Editing an antibody Fv against quinol monooxygenase YgiN

The target is quinol monooxygenase YgiN from Cellvibrionaceae: MSEVNLLVRVSAKEEHIEELKAEMRKAQALTHQEAGCIRYQFYQDRKVPHMFYVQECYKDKTAFLAHANSDHMAAYLATTEGMIQSVDMHKVDPV

The starting Fv, with heavy (HC) and light (LC) chains each numbered sequentially: VH: QVQLVQSGAEVKKPGASVKVSCKAFGYTLTDSYNHWVRQAPGQGLEWVGWIHLGKGITRYAQKFQGRVTMTRDTSISTAYMELSRLRSDDTAVYYCAREIRTEDSPSYSWGQGTMVTVSS VL: DIQMTQSPSSVSASVGDRVTIACQASQYVFGILNWYQQRPGKAPQLLIYKASNLQSGVPSRFSGSGSGTDFTLTINSLQPEDFATYYCQQVLYMRATFGGGTKLEIK

Modelled complex:
């Protein structure tokens, strides 16, 4: 299988939670328009409001790289860099 | 083929600012990125940041955040990098590199470099 | 930022030798790793992109390999014009990081 699967944890700065959510919704909508995107979904932790998770799946490495270096991801990252405390990204395989 | 020509060498005192220009000649895409990379004498390459030429969106390496400003003037195909509160360890050759989008690869056209010397 | 560790920092070799240069990323970079050659006084020039693809005009004696976090540049049958400094670079999420460089000196 050549699919690319990622699980990402994003910790927001507490004063930027709602602002970050708005940017996440925009990035999610644009990412869903990518031909190679199978799944891209932000989640907010029910108990820890500043903690977010991202489930990502792309058809192959080429599709992932098109996403990672897309203009909409560049814009998202530039806008949100000051709103985020930390990011943990894990390349994973389905079991 | 895109040719990038940078402004001339600068000598500055600590605490001053410097603004380096990078003008493109030939074919230029407004949907592209202009990167800045520096190299201190005898040292390796260090990425400073980029500006998207069409949108004006910027992203800077963390160590330069708050001291660097990248701008552009699309009417004359020129990108700028301004570095403030200069220190002696900012002495370096500053390169611009313009991302050229191709179907299968990112590649860069590089300027000739601008030497910025910071000394008392 | 993703740290790139490059080794060795310098190497001496003779014309005709095979030279290998290593680059290790602090996290997975999905194979978006480039190799640059920089001759003294010149801007860097792209040799290899996406870990293993030769840029147009680059001699076939250059090759790149690796995946995940570990990457290698190999020069087979070293030529006098290969005297230069070599840098790896990752560009994941449009945020570049260079390795420290490897200076290749001809014996």
């Amino acid at each position: 299988m050549s699919e690319v699967n990622l699980l990402v944890r994003v910790s927001a700065k507490e004063e930027h939670i709602e602002e970050l959510k708005a940017e996440m919704r925009k990035a999610q909508a644009l990412t869903h328009q990518e031909a190679g995107c199978i799944r891209y979904q932000f989640y907010q932790d029910r108990k820890v409001p500043h903690m977010f998770y991202v489930q990502e799946c792309y058809k192959d490495k080429t599709a992932f790289l098109a996403h990672a270096n897309s203009d909409h991801m560049a814009a998202y990252l530039a806008t949100t860099e000051g709103m985020i405390q930390s990011v943990d990204m894990h390349k994973v395989d389905p079991v | 083929q895109v040719q990038l020509v940078q402004s001339g060498a600068e000598v500055k005192k600590p605490g001053a600012s410097v603004k380096v220009s990078c003008k493109a000649f030939g074919y230029t895409l407004t949907d592209s990125y202009n990167h800045w990379v520096r190299q201190a004498p005898g040292q390796g390459l260090e990425w400073v940041g980029w500006i998207h030429l069409g949108k004006g969106i910027t992203r800077y390496a963390q160590k330069f955040q708050g001291r660097v400003t990248m701008t552009r003037d699309t009417s004359i195909s020129t990108a700028y990098m301004e570095l403030s509160r200069l220190r002696s360890d900012d002495t370096a050759v500053y390169y611009c590199a313009r991302e050229i989008r191709t179907e299968d690869s990112p590649s860069y056209s590089w300027g000739q470099g601008t030497m910025v010397t910071v000394s008392s | 930022d993703i740290q790139m560790t490059q080794s060795p920092s310098s190497v001496s070799a003779s014309v005709g030798d095979r030279v290998t240069i290593a680059c290790q990323a602090s996290q997975y970079v999905f194979g978006i790793l480039n190799w640059y050659q920089q001759r003294p006084g010149k801007a860097p020039q792209l040799l290899i992109y996406k870990a293993s693809n030769l840029q147009s005009g680059v001699p076939s004696r250059f090759s790149g390999s690796g995946s995940g976090t570990d990457f290698t540049l190999t020069i087979n049958s070293l030529q006098p014009e290969d005297f230069a400094t070599y840098y790896c670079q990752q560009v994941l999420y449009m945020r570049a990081t260079f390795g420290g460089g490897t200076k290749l000196e001809i014996k």

Every structure and every change in binding described here comes from prediction, not measurement.

1. Problem: With the starting design as the baseline, what does LC Arg95Asn in CDR-L3 do? Solution: It is predicted to weaken binding. LC Arg95 forms a salt bridge with target Glu81, which the shorter, neutral asparagine cannot do. That loss is the likely cost, though the candidate cannot be placed reliably on the target.

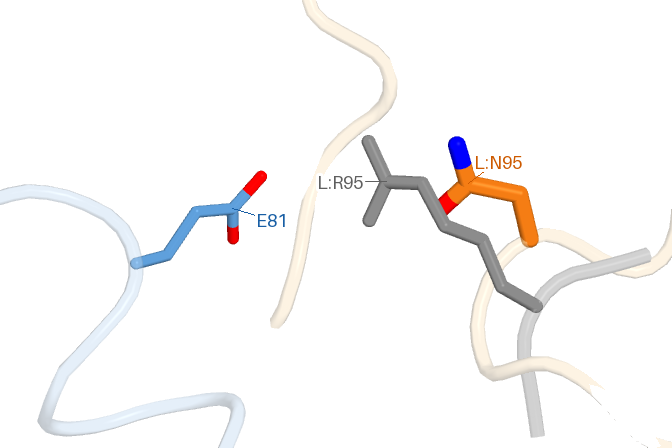
LC Arg95Asn overlaid on the baseline pose near target Glu81, with the old side chain gray, the new one orange and the target blue. The close-ups each come from a single predicted structure, whose polar contacts are dashed; the discussion ignores those that don't recur across predictions.

2. Problem: How does HC Tyr33Trp in CDR-H1 fare? Solution: The candidate is a poorer predicted binder. The tyrosine hydrogen-bonds to target Asp71 and rests against target Ala74. Tryptophan is bulkier and lacks the hydroxyl, so it may fit neither role, but its placement is uncertain.

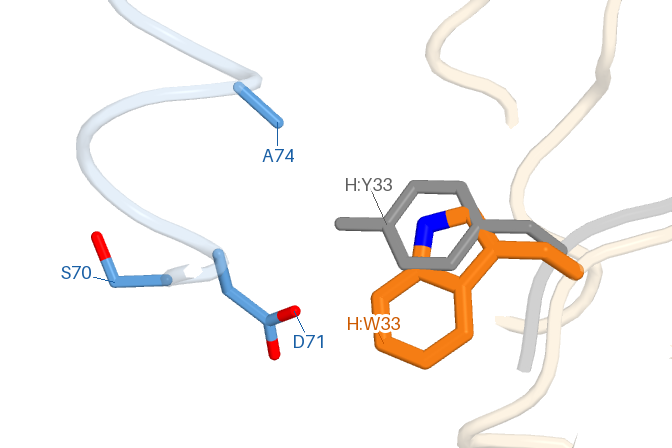
HC Tyr33Trp with target Ser70, Asp71 and Ala74.

3. Problem: What follows from LC Tyr93Ala in CDR-L3? Solution: It underperforms in silico. The tyrosine lies against target Phe64, Ala68 and Leu77, while its backbone hydrogen-bonds to target Asn69. No dependable structure emerges for the candidate, but a methyl group would probably leave much of this hydrophobic patch uncovered.

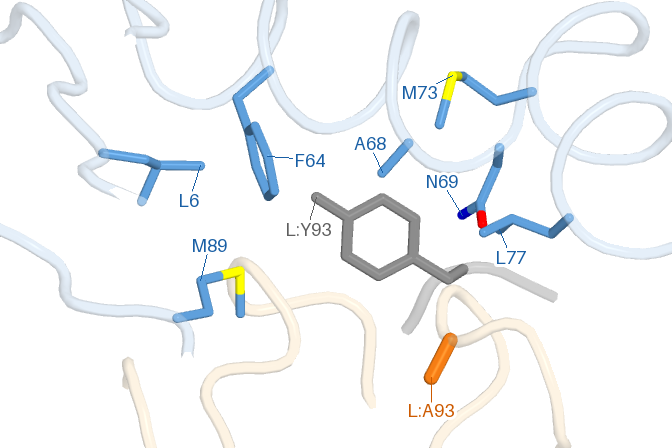
LC Tyr93Ala on the baseline pose, among target residues including Phe64, Ala68 and Leu77.

4. Problem: What happens when HC Leu53Met in CDR-H2 accompanies HC Arg101Thr in CDR-H3? Solution: The pair is predicted to weaken binding. HC Leu53 has no consistent target contact, whereas HC Arg101 forms a salt bridge with target Asp71. Losing that charge is a plausible cause, but the edits are not tested separately and the new pose is unresolved.

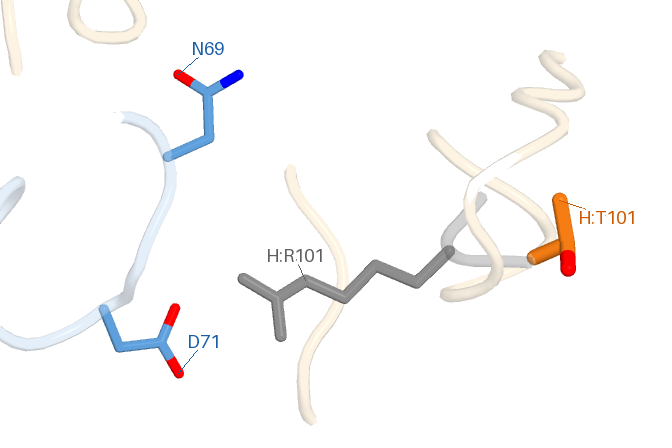
HC Arg101Thr on the baseline pose, with target Asn69 and Asp71.

5. Problem: How does LC Met94Arg in CDR-L3 compare with the baseline? Solution: It is a far better predicted binder and becomes the baseline. Methionine touches target Asn69 and hydrogen-bonds to it through the binder's backbone. Arginine also lies against that residue but bonds to the target's backbone, and HC Pro106 now meets target Asn69 too. A long hydrogen-bond donor may suit this polar spot at the end of a helix, where backbone carbonyls are often available.

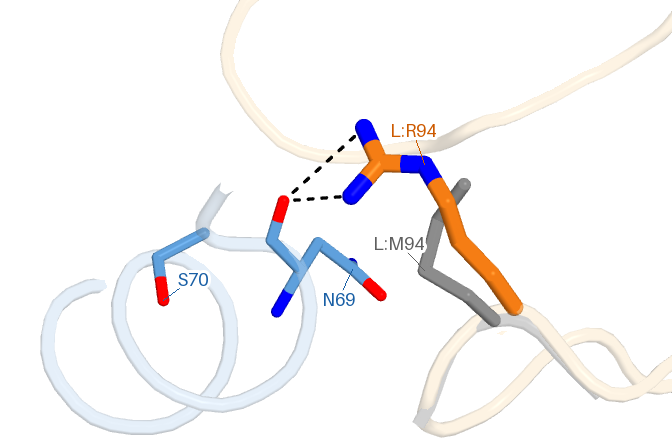
LC Met94Arg with target Asn69 and Ser70.

6. Problem: With LC Arg94 carried forward, what does LC Ile32Leu in CDR-L1 do? Solution: The candidate underperforms in silico. Both isomers touch target Leu65. Elsewhere, HC Pro106 loses target Asn69, while HC Arg101 makes a salt bridge to target Asp71 that the current baseline does not hold steadily. Different branching may shift the fit, but these mixed changes do not clearly explain the result.

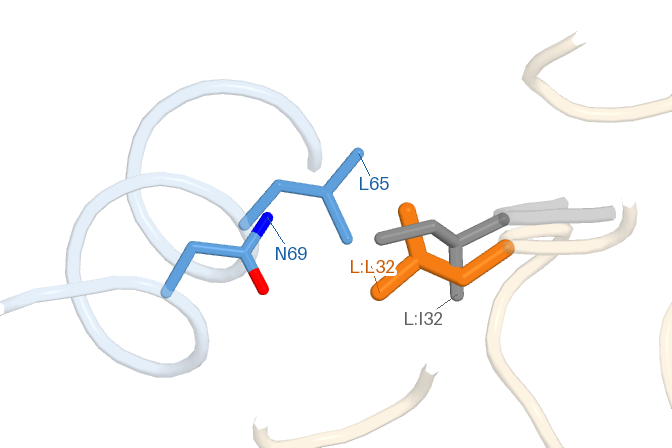
LC Ile32Leu with target Leu65 and Asn69.

7. Problem: What is the effect of HC Glu103Ala in CDR-H3? Solution: Predicted binding is about the same, and the edit is not kept. The glutamate has no stable target contact, and alanine only grazes target Asn69. LC Arg94 gains a backbone hydrogen bond to that residue without evident benefit. The acidic side chain seems dispensable.

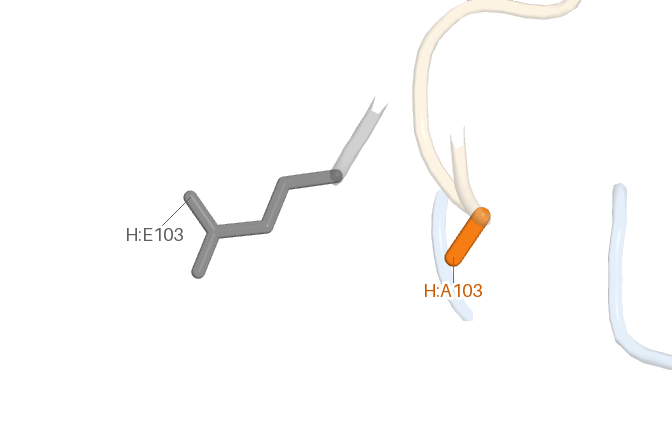
HC Glu103Ala, with the old binder laid onto the new pose and no target residue close enough to draw.

8. Problem: How do HC Arg59Ala in CDR-H2 and LC Tyr93Val fare together? Solution: They are predicted to weaken binding greatly. HC Arg59 leans on target Leu77 and pairs with target Glu81, while LC Tyr93 covers target Phe64, Ala68 and Leu77. The candidate has no trustworthy pose. Removing both a charge and a ring probably strips the area around target Leu77, though each edit's share is unknown.

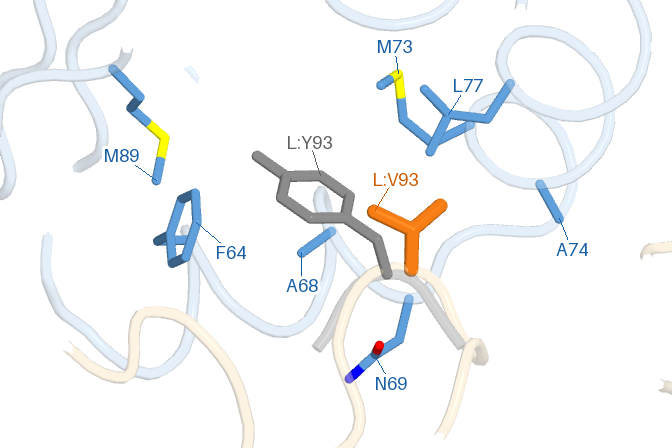
LC Tyr93Val on the baseline pose, among target residues including Phe64, Ala68 and Leu77.

9. Problem: What does LC Phe30Tyr in CDR-L1 change? Solution: The candidate performs about equally in silico, so the baseline stays. Phenylalanine contacts target Leu6, Phe64, Met89 and Lys91. Tyrosine keeps target Phe64 and Lys91 but trades the others for target Lys61 and Leu65. Meanwhile, LC Tyr93 picks up target Met89, and LC Arg94 adds a backbone hydrogen bond to target Asn69. Gains and losses appear to balance.

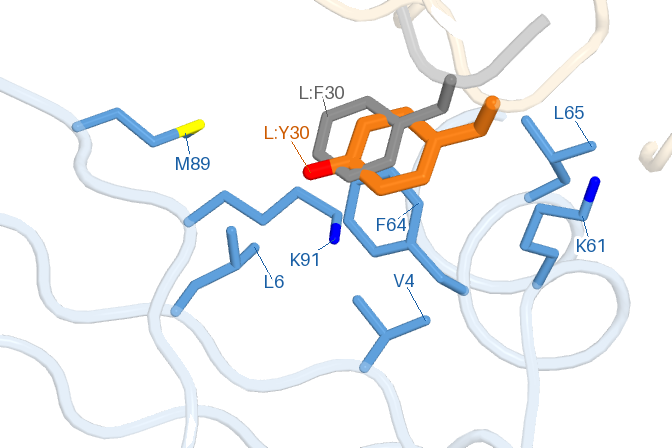
LC Phe30Tyr among target residues including Leu6, Lys61, Phe64, Leu65, Met89 and Lys91.

10. Problem: What comes of LC Leu92Val in CDR-L3? Solution: It gives a poorer predicted binder. Either side chain touches target Phe64, so the contacts alone do not explain the difference. The shorter, beta-branched valine may fit less snugly against the ring.

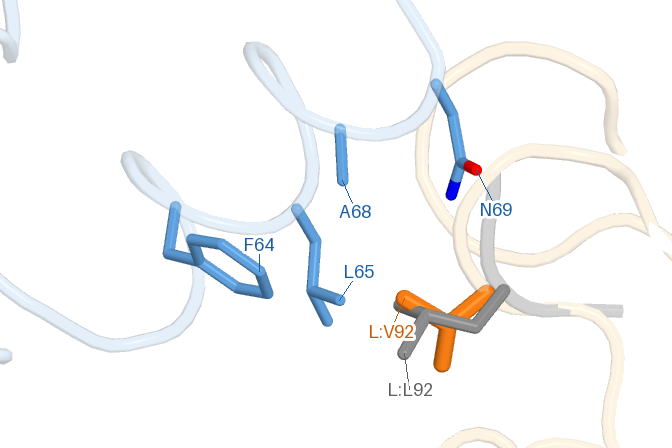
LC Leu92Val with target Phe64, Leu65, Ala68 and Asn69.

11. Problem: What happens when HC Tyr33Trp and LC Phe30Tyr are combined? Solution: The candidate underperforms by a wide margin in silico. It cannot be positioned with confidence, so the fate of the HC contacts at target Asp71 and Ala74, and of the LC contacts around target Phe64, is unknown. The single edits make tryptophan the likelier cause, although it was tried on an earlier baseline and the two may interact.

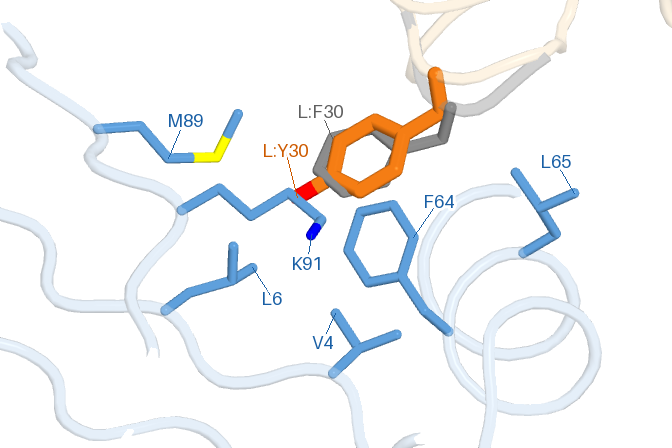
LC Phe30Tyr on the baseline pose, among target residues including Leu6, Phe64, Met89 and Lys91.

12. Problem: How does LC Ile32Arg fare? Solution: It is predicted to weaken binding sharply. Isoleucine makes a nonpolar contact with target Leu65. A long, charged side chain probably suits that spot badly, though no reliable pose is available to confirm this.

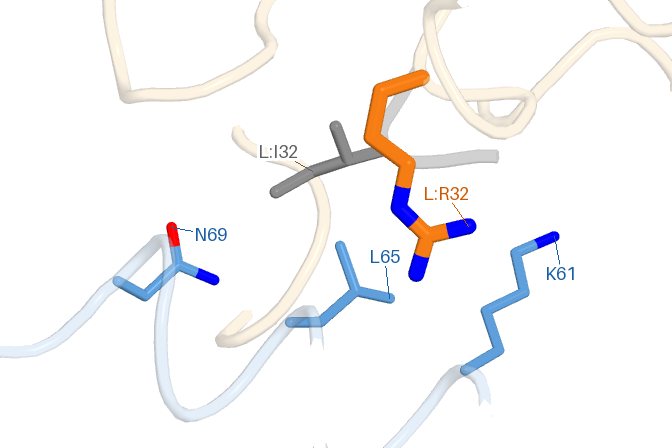
LC Ile32Arg with target Lys61, Leu65 and Asn69.

13. Problem: What results from HC Ile57Leu in CDR-H2 together with LC Tyr93His? Solution: This candidate is a poorer predicted binder. HC Leu57 retains the contact with target Ala75 and adds target Ala78. LC His93 stays against target Ala68 and Leu77 and hydrogen-bonds to the former's backbone, but no longer reaches target Phe64. A smaller, more polar ring may cover this patch less well, although the HC edit could also contribute.

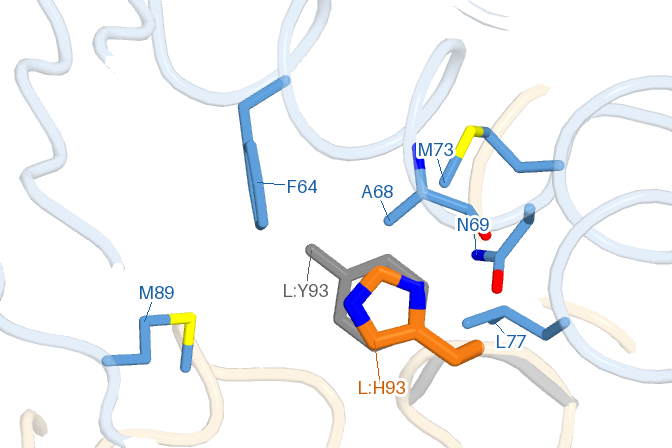
LC Tyr93His among target residues including Phe64, Ala68 and Leu77.

14. Problem: What do HC Glu103Ala and HC Pro106Ile, both in CDR-H3, do together? Solution: The candidate outperforms in silico, and both edits enter the baseline. Isoleucine touches target Asn69 as proline did, and alanine lightly brushes target Thr62, Leu65 and Ala66. HC Asp104 now rests against and hydrogen-bonds to target Thr62, and HC Arg101 regains its salt bridge with target Asp71, while LC Arg94 loses its packing against target Asn69. Since the alanine alone made little difference, the gain probably needs the proline's replacement, alone or in combination, perhaps because it frees the loop to settle closer.

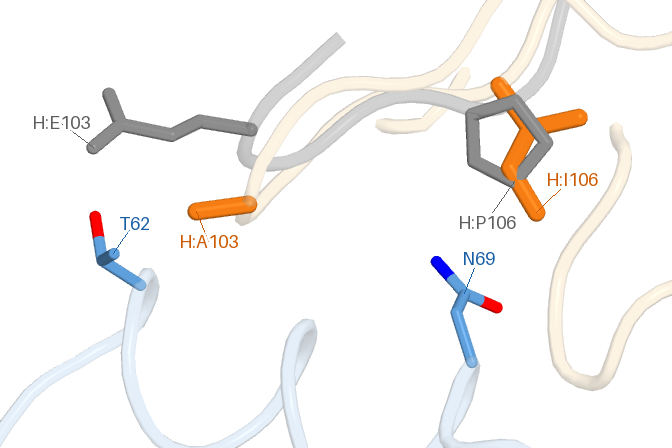
HC Glu103Ala and HC Pro106Ile with target Thr62 and Asn69.

15. Problem: How does HC Arg59Gly fare alongside LC Arg95Asn? Solution: The result is a far poorer predicted binder. In the baseline, HC Arg59 lies along target Leu77 and Ala78 and pairs with target Glu81, while LC Arg95 no longer has a steady contact. Glycine only skims target Ala78, and asparagine scarcely reaches target Leu77 and Glu81. New contacts join HC Trp50 to target Ala78, HC Lys55 to target Asp71 and HC Gln62 to target Glu81, but HC Arg101 loses target Asp71 and HC Asp104 loses target Thr62. Removing both positive charges near target Glu81 plausibly lets the heavy chain shift.

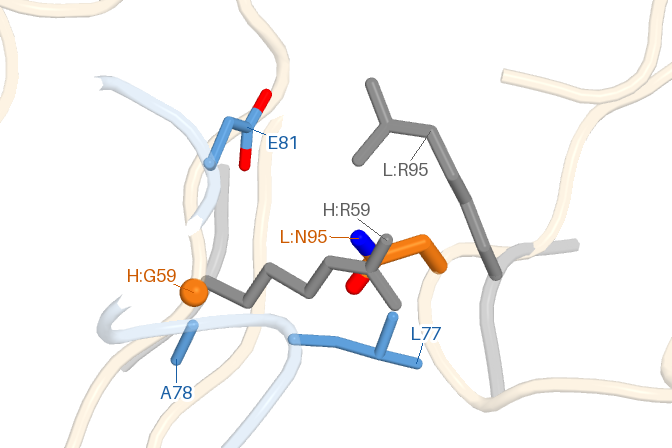
HC Arg59Gly and LC Arg95Asn with target Leu77, Ala78 and Glu81.

The best design overall is candidate 14, a far better predicted binder than the start, with a confidently modelled interface. It carries LC Met94Arg, HC Glu103Ala and HC Pro106Ile.

Its sequence: VH: QVQLVQSGAEVKKPGASVKVSCKAFGYTLTDSYNHWVRQAPGQGLEWVGWIHLGKGITRYAQKFQGRVTMTRDTSISTAYMELSRLRSDDTAVYYCAREIRTADSISYSWGQGTMVTVSS VL: DIQMTQSPSSVSASVGDRVTIACQASQYVFGILNWYQQRPGKAPQLLIYKASNLQSGVPSRFSGSGSGTDFTLTINSLQPEDFATYYCQQVLYRRATFGGGTKLEIK

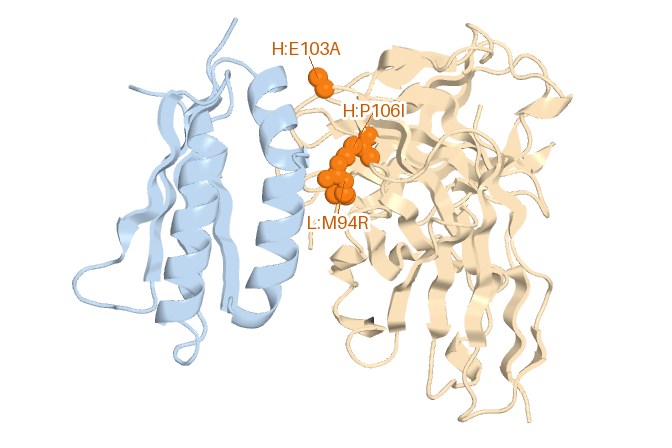
The final complex, with the target pale blue, the binder pale orange and the side chains that differ from the start as orange spheres.

Against this target, the predictions favor a light chain that covers the hydrophobic surface around target Phe64, Leu65, Leu77 and Met89. That means tyrosine at LC 93, phenylalanine or tyrosine at LC 30, leucine at LC 92 and isoleucine at LC 32. At target Asn69, they favor arginine at LC 94, bonding to the target's backbone, and isoleucine at HC 106, tested only alongside alanine at HC 103.

Around that core, they favor polar partners: HC Tyr33 and HC Arg101 for target Asp71, HC Arg59 for target Glu81, and HC Asp104 for target Thr62. They argue against shrinking LC Tyr93, placing arginine at LC 32, enlarging HC Tyr33 to tryptophan, or removing the arginines near the target's acidic residues. Even the conservative aliphatic swaps at LC 32 and LC 92 are predicted to weaken binding, so shape appears to matter there as well as hydrophobicity.